Biochemist: What is the target, and where does the binder sit?

Structural biologist: It is a Thermoplasma protein annotated as related to the 72K mitochondrial outer membrane protein, possibly just one domain of it. An antibody Fv sits across several helices and their connecting loops. All structures and binding outcomes here come from computation, with nothing measured experimentally.

Biochemist: The target sequence is: MEEFTKAIEIIPDDPDLYHNRGMAYYSMKKYEEAIKDLKKSISLDASQPDYHNVLGSVYEDMGLVDKAIQEFTAAIKIENDIPDYYYNRGNAYWKKGDVDKALEDYSKAADLDSTDQIFVYKKYEALMNLGRLNEALATIEKAIKIVPANYNYLLMKADVLIRMGRKEEASEVIEEVEKLDPGNQEAERLRKMIMQGDPVR

The starting antibody is: VH: EVQLVESGGGLVQPGGSLRLSCAASGFSLSSYDMHWVRQAPGKGLEWVAYINSKGNRKYYADSVKGRFTISADTSKNTAYLQMNSLRAEDTAVYYCARGEGKGPGSYFDYWGQGTLVTVSS VL: DIQMTQSPSSLSASVGDRVTITCRASQSIYSFLAWYQQKPGKAPKLLIYSASSLQSGVPSRFSGSRSGTDFTLTISSLQPEDFATYYCQQYLDVPLTFGQGTKVEIK

Here is the predicted structure of the unmutated complex.
């Protein structure tokens, strides 16, 4: 903290110094001080997308979801191919209850980095929440093609197939899990759910 | 043989800075994502930071955002944790750990032995 | 954030006992869960990944299981070298989070 303040006294027009001090205030949960410094960094250089992204994160932690969305959108306008900006805006939309817009942003994040399991999971969960089960299945099938040995993805595929009532296909996926991990207890649980007709969970 | 060796810990006053190093051998940092995990004396484990193998994606725990910076130098096969504005709550053994998953959602198959950071006035 | 609630916080057992440690996730995490063993003064060591998959070199007396959001680490026959603290860790989403630990003491 003190080192950033001393550096600002020497170079008072360097936007990175205010950005760094703003992040330090943010980590201390001193939100008002963080916002002041983060806004100063943007006023000195409005072309840095991460300045907006960090300010958006501060607003989200304060519960100011609409302001967070505005800042994440500003970051995306500057640099539209950073998956983390879409992931962050998606989370803000999710918190607001706008699952359709969250899905749109999670889908963009997953398109920008198709190997990241967090983006795959978030897109899948948004689709499942909306009841768009065919699209949830397609999402997880694409992830399985990229990482075939990830039996967590196979379990997610079995879950959506069970929810769709496609029990024989779910049984085939469960067999693949059992080949990769013999004696898997989640595979056994899913088999019981198929025989009982219960939803996954 | 995979090894991770942390260094750079020590005693520092509140508001001070330290840089931790994690020297990797037996694998290339260009092929694996790296994490820092800390453990306060007598306490549990807390995830701290993540960097992907390309160095262009980074995540931080809320408790350290804005104060800590993770980085890597693949030519030295070494990861770093720059810790600024240190507080008493940052007192911990700091481990570097190799991620086995794709992206920041990862379990840790190899750990260093840790380096102690003590923040005390 | 995904919270991991681990129980018990400690237990005492004799050599040869069956020991069970439980973690509960605050939401579904599928099988994105790992278990670690940590001995005093040492780094954690990976035991189990994907809830039930045994890491190479880990003795077969260790096993993991999942039922919904409840996860279990079992030591089928406790050995003297198994006294340690055990942690679960979810890796579905950031921030990555651990259970608070279970200390296993040998009588």
């Amino acid at each position: 903290m003190e080192e950033f303040t001393k550096a600002i006294e020497i170079i008072p027009d360097d936007p990175d110094l205010y950005h760094n001090r703003g992040m330090a205030y943010y980590s201390m949960k001193k939100y008002e001080e963080a916002i002041k410094d983060l806004k100063k960094s943007i006023s000195l250089d409005a072309s840095q997308p991460d300045y907006h992204n960090v300010l958006g994160s501060v607003y989200e932690d304060m519960g100011l979801v609409d302001k967070a969305i505005q800042e994440f959108t500003a970051a995306i306008k500057i640099e539209n191919d950073i998956p983390d900006y879409y992931y962050n805006r998606g989370n803000a939309y999710w918190k607001k209850g706008d699952v359709d817009k969250a899905l749109e942003d999670y889908s963009k994040a997953a398109d920008l980095d198709s190997t990241d399991q967090i983006f795959v999971y978030k897109k899948y969960e948004a689709l499942m929440n909306l009841g768009r089960l065919n699209e949830a299945l397609a999402t997880i099938e694409k992830a399985i093609k990229i990482v075939p040995a990830n039996y967590n993805y196979l379990l997610m595929k079995a879950d959506v197939l069970i929810r769709m009532g496609r029990k024989e296909e779910a049984s085939e996926v469960i067999e693949e899990v059992e080949k990769l991990d013999p004696g898997n207890q989640e595979a056994e649980r899913l088999r019981k759910m198929i025989m009982q007709g219960d939803p996954v969970r | 043989e995979v090894q991770l060796v942390e260094s750079g810990g020590g005693l520092v006053q509140p508001g001070g800075s330290l840089r931790l190093s994690c020297a990797a051998s037996g694998f290339s940092l260009s092929s694996y994502d790296m994490h820092w995990v800390r453990q306060a004396p007598g306490k549990g484990l807390e995830w701290v930071a993540y960097i992907n193998s390309k160095g262009n994606r980074k995540y931080y725990a809320d408790s350290v955002k804005g104060r800590f910076t993770i980085s890597a130098d693949t030519s030295k096969n070494t990861a770093y944790l720059q810790m600024n504005s240190l507080r008493a709550e940052d007192t911990a053994v700091y481990y570097c750990a190799r991620g086995e998953g794709k992206g920041p959602g990862s379990y840790f198959d190899y750990w260093g032995q840790g380096t102690l950071v003590t923040v005390s006035s | 954030d995904i919270q991991m609630t681990q129980s018990p916080s400690s237990l005492s057992a004799s050599v040869g006992d069956r020991v069970t440690i439980t973690c509960r996730a605050s939401q579904s995490i599928y099988s994105f869960l790992a278990w670690y063993q940590q001995k005093p003064g040492k780094a954690p060591k990976l035991l189990i990944y994907s809830a039930s998959s045994l890491q190479s070199g880990v003795p077969s007396r260790f096993s993991g299981s999942r039922s919904g959001t409840d996860f279990t680490l079992t030591i089928s026959s406790l050995q003297p070298e198994d006294f340690a603290t055990y942690y679960c860790q979810q890796y579905l989403d950031v921030p990555l989070t651990f259970g608070q630990g279970t200390k296993v003491e040998i009588k």

H: and L: mark the heavy and light chains, each numbered sequentially, and target residues have no prefix. If L:Y30F and L:F32R are made in CDR-L1, is the predicted binder stronger or weaker?

Structural biologist: Much weaker in the prediction. Originally, L:Y30 rests on Y121 and M156 and hydrogen-bonds to E125, while L:F32 lies against Q117 and N152. The variant has no reliable pose. Exchanging a ring for a charge may be costly here, but the replacements can't be separated. The starting design remains our template, the best so far.

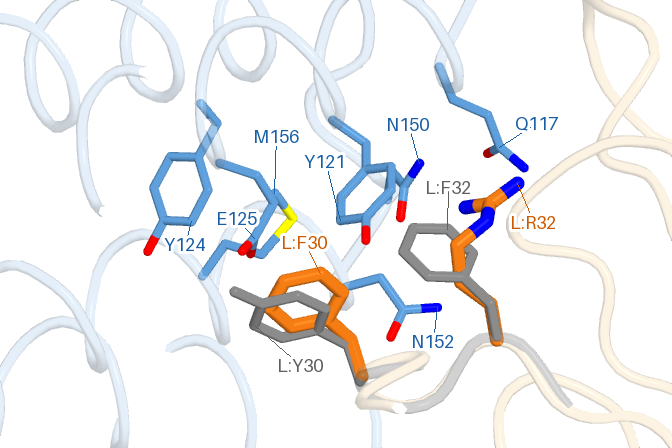
L:Y30F and L:F32R overlaid on the earlier pose near Q117, Y121 and N152, with old side chains gray, new ones orange and target residues blue. Only one of the repeated predictions is pictured each time, with dashes for its possible hydrogen bonds; the text goes by what most predictions agree on, which may be fewer bonds.

Biochemist: Imagine the template with L:S28R and L:Y30F. How does its affinity compare?

Structural biologist: Predicted affinity is lower, so both are dropped. Position L:28, previously without a steady contact, gains a salt bridge to D159. L:F30 still touches Y121 and M156 but lacks the hydroxyl for E125, and framework L:S65 loses its hydrogen bond to Q185. The new bridge apparently doesn't compensate.

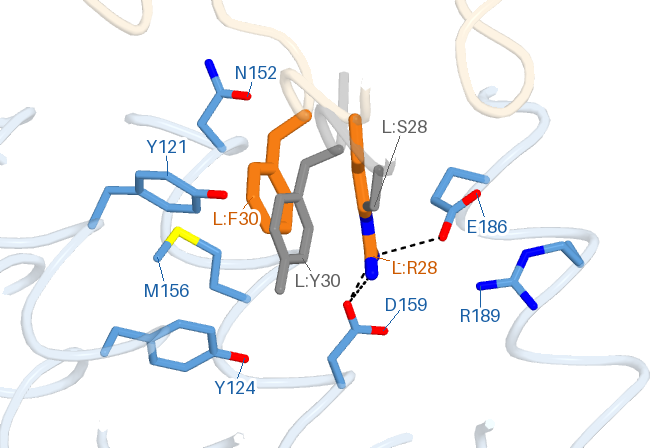
L:S28R and L:Y30F with Y121, M156 and D159.

Biochemist: Does a variant with H:R57Y, L:Y30L, L:S53K and L:L92M lose affinity?

Structural biologist: Yes, the predicted loss is large, and the template stays. In CDR-H2, H:R57 forms salt bridges with D84, D113 and D116, which tyrosine cannot do. That is a plausible cause, but the other replacements alter L:Y30's contacts, L:S53's hydrogen bond to Y151 and L:L92's packing on Y121. No dependable pose emerges to settle it.

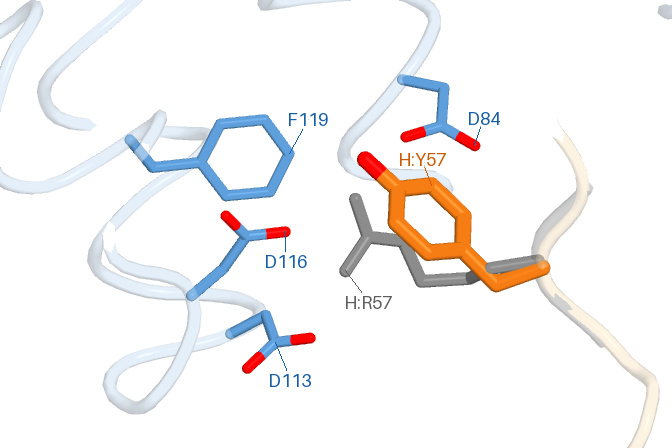
H:R57Y overlaid on the earlier pose beside D84, D113 and D116.

Biochemist: After L:S31N, does the antibody bind more or less avidly?

Structural biologist: Less avidly, the prediction suggests, so serine stays. This CDR-L1 residue keeps its backbone hydrogen bond to N152, and asparagine adds contact with L155. The contacts don't explain the decline.

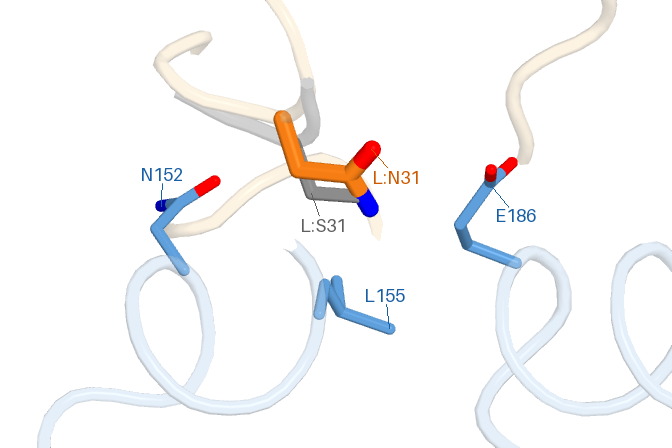
L:S31N beside N152 and L155.

Biochemist: Does L:Y30L alone help or hurt?

Structural biologist: It hurts predicted binding and is discarded. Leucine still meets Y121 and M156 but cannot hydrogen-bond to E125. Contacts also shift elsewhere, with H:P104 moving from I118 to D116 and H:K65 losing its bond to S27. Greasy contact alone seems not to replace tyrosine in this setting.

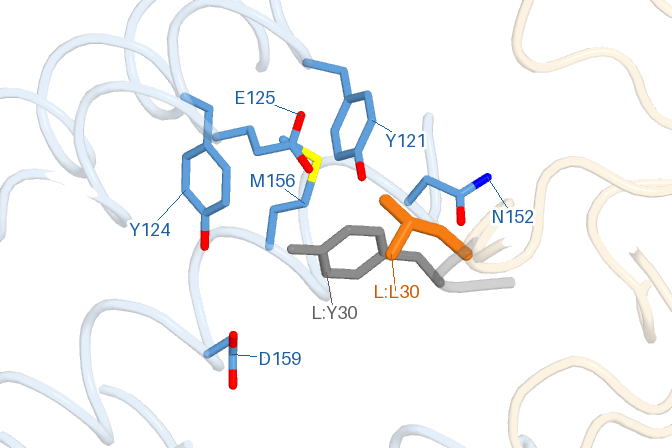
L:Y30L with Y121, E125 and M156.

Biochemist: With H:K102Q in CDR-H3, would you expect a stronger or weaker binder?

Structural biologist: Stronger, by prediction, and it becomes the template. Lysine leans on T115, whereas glutamine lies against Q117 and V147 and makes a backbone-to-backbone hydrogen bond with Q117. The shorter, neutral side chain probably lets the loop settle there, although H:K65's bond to S27 disappears.

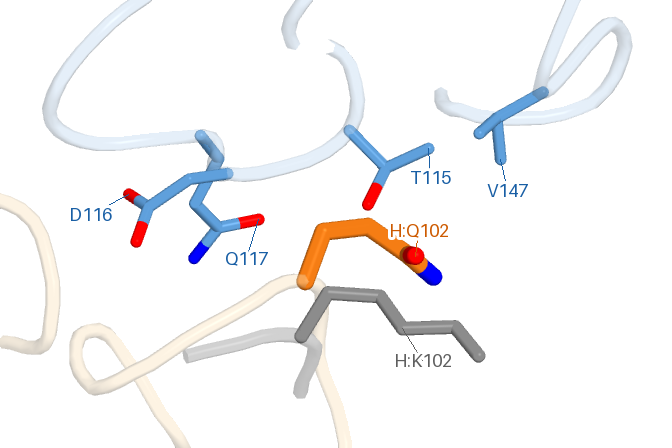
H:K102Q among T115, Q117 and V147.

Biochemist: Suppose this template takes H:Y59E and H:G105R. What happens to affinity?

Structural biologist: It is predicted to fall steeply, so neither is kept. H:Y59, in CDR-H2, hydrogen-bonds to D84 and contacts Y87, while the backbone of H:G105, in CDR-H3, bonds to Q117. The variant can't be placed with confidence. Glutamate might repel D84, or arginine might crowd the space around glycine.

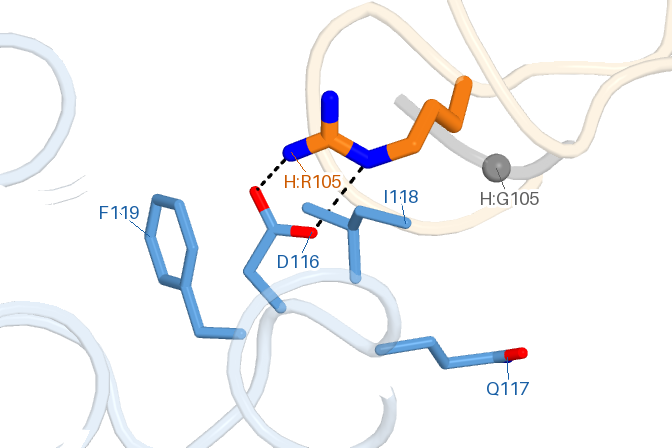
H:G105R near D116, Q117 and I118.

Biochemist: Is affinity lost with H:G103S and L:Y30F?

Structural biologist: Yes, a great deal in the prediction, and the template stands. H:G103 only grazes D116; serine hydrogen-bonds to it. L:F30 keeps tyrosine's contacts with Y121 and M156. However, H:Q102 loses its backbone pairing with Q117 and its contact with V147. Serine may reshape CDR-H3, though its effect isn't isolated.

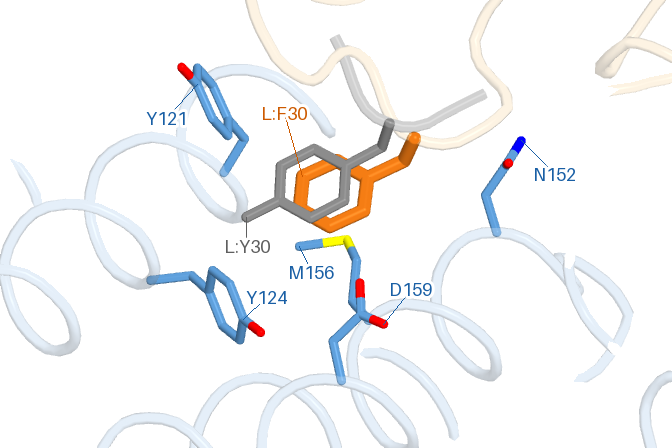
L:Y30F beside Y121 and M156.

Biochemist: After H:P104I, H:G105R, L:Y30K and L:S53H, is binding more or less avid?

Structural biologist: Far less avid, as modelled, so all are dropped. In the template, H:P104 touches I118, H:G105 bonds to Q117, L:Y30 covers Y121 and M156, and L:S53 just brushes Y151 and D181. No trustworthy pose remains. An altered CDR-H3 shape or a charge against those nonpolar side chains could be responsible.

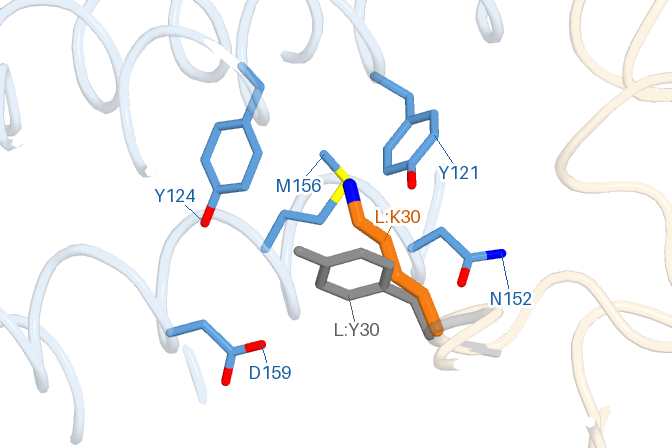
L:Y30K overlaid on the earlier pose near Y121 and M156.

Biochemist: Do L:Y30V and L:F32W together help or hurt?

Structural biologist: They help predicted binding, and both enter the template. Valine keeps Y121 and M156 and adds N152. Tryptophan retains phenylalanine's contacts, extends to Y121, Y153 and M156, and hydrogen-bonds to Q117. The backbones of H:Q102 and L:L92 gain bonds to Q117, while L:D93 loses its salt bridge to K122. The larger ring may fill space that valine frees, but neither can be credited alone.

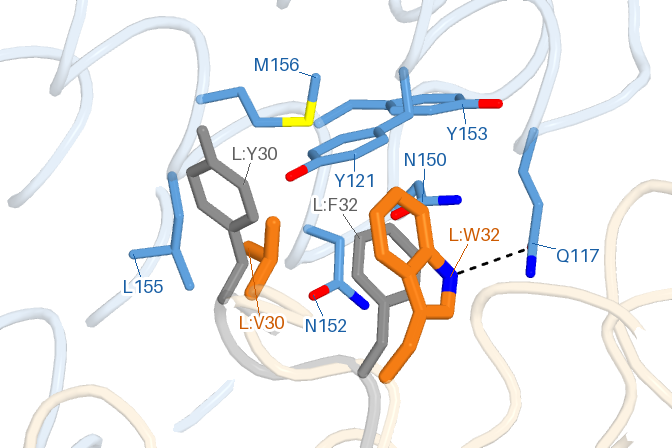
L:Y30V and L:F32W with Q117, Y121, N152, Y153 and M156.

Biochemist: Would L:S28D with L:S52R make a stronger or weaker binder?

Structural biologist: A far weaker one is predicted, leaving the template unchanged. L:S28 hardly reaches Y121, while L:S52, in CDR-L2, hydrogen-bonds to D181 and N184. The variant's pose is too uncertain to read. Arginine may be too long despite the acidic neighbors, or aspartate may be unwelcome near D159.

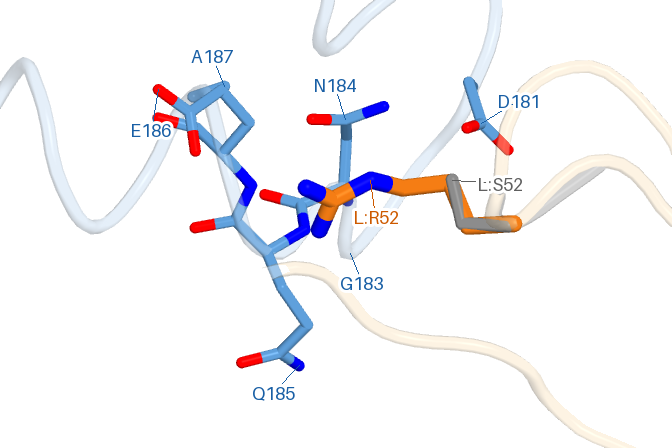
L:S52R overlaid on the earlier pose near D181, N184 and E186.

Biochemist: Picture the template with only H:P104V and H:G105E changed. How does affinity compare?

Structural biologist: Much lower, computationally, so both are set aside. H:P104 now only skims D116, and H:G105 still bonds to Q117. Again no convincing pose appears. Every variant replacing this glycine behaves that way, suggesting little room for a side chain, though it is never changed alone.

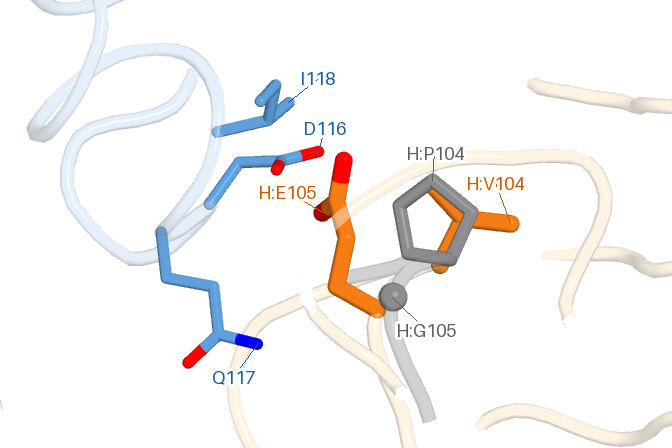
H:P104V and H:G105E near D116, Q117 and I118.

Biochemist: Does combining L:V30Y, L:S31H, L:Y49L and L:S52T lose affinity?

Structural biologist: No, it gains predicted affinity and becomes the template. The restored tyrosine trades valine's N152 contact for L155, keeps Y121 and M156, and hydrogen-bonds to D159 and the backbones of L155 and M156. Histidine keeps the backbone bond to N152 and adds L155. Threonine retains N184, gives up D181 and touches E186. Framework position L:49 has no steady contact either way. Nearby, L:S28 gains a bond to Y121 and L:S50 to N152, while L:W32 loses its backbone bond to N152. Tyrosine's new bonds may contribute, but the gain belongs to the set.

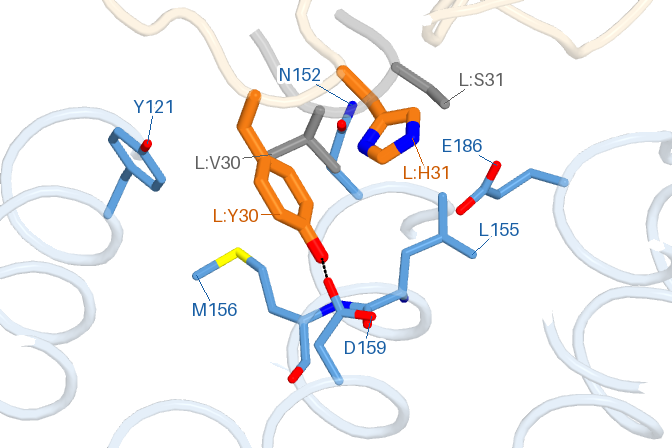
L:V30Y and L:S31H with Y121, N152, L155, M156 and D159.

Biochemist: After L:S53I and L:L54R in CDR-L2, is binding more or less avid?

Structural biologist: Less avid, the model suggests, so neither is adopted. Isoleucine keeps contact with Y151 but turns serine's hydrogen bond to D181 into simple packing. Arginine forms a salt bridge with D181, which leucine scarcely reaches. Meanwhile, H:Q102 and L:L92 each lose a backbone bond to Q117, and L:S50 loses contact with Y151. Those losses may outweigh the bridge.

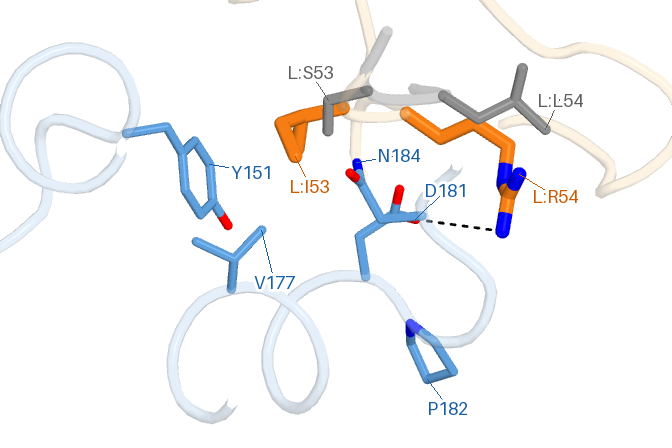
L:S53I and L:L54R beside Y151 and D181.

Biochemist: Which design comes out best overall?

Structural biologist: The template from round thirteen, carrying H:K102Q, L:S31H, L:F32W, L:Y49L and L:S52T. It is predicted to bind far better than the starting antibody, with a confidently modelled interface.

Its sequence is: VH: EVQLVESGGGLVQPGGSLRLSCAASGFSLSSYDMHWVRQAPGKGLEWVAYINSKGNRKYYADSVKGRFTISADTSKNTAYLQMNSLRAEDTAVYYCARGEGQGPGSYFDYWGQGTLVTVSS VL: DIQMTQSPSSLSASVGDRVTITCRASQSIYHWLAWYQQKPGKAPKLLILSATSLQSGVPSRFSGSRSGTDFTLTISSLQPEDFATYYCQQYLDVPLTFGQGTKVEIK

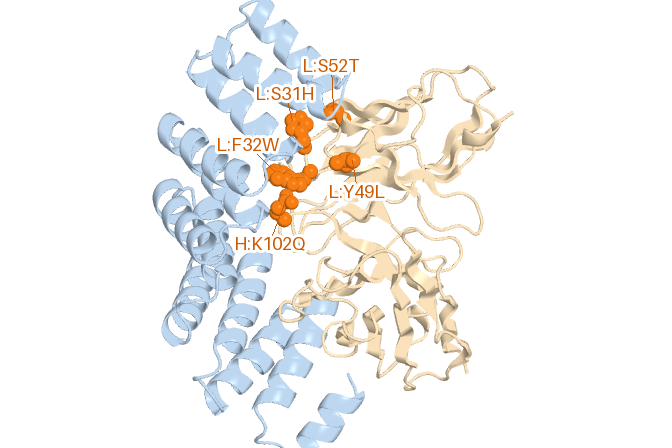
The final complex, with the target pale blue, the binder pale orange and side chains that differ from the start as orange spheres.

Biochemist: So what does this target want from a binder?

Structural biologist: The predictions favor surrounding Q117 with hydrogen bonds, from the backbones of H:Q102, H:G105, L:Y91 and L:L92 and from L:W32. Glutamine beats lysine at H:102, the only gain traced to a single replacement. The surface around Y121 and M156 suits tryptophan at L:32 and tyrosine at L:30, although valine there also features in an improved design. L:H31 adds contact with L155.

On the flanks, the favored designs keep positive H:R57 against D84 and D113, with H:Y59 bonding to D84. They also keep small hydroxyl side chains at L:50, L:52 and L:53, facing N152, N184 and D181.

The predictions argue against replacing the glycines at H:103 and H:105 or putting charges at L:30 and L:32, though that evidence comes from combined replacements. Avoid relying on an added salt bridge, too: both variants that gain one at the edge lose hydrogen bonds elsewhere and are predicted to bind less well.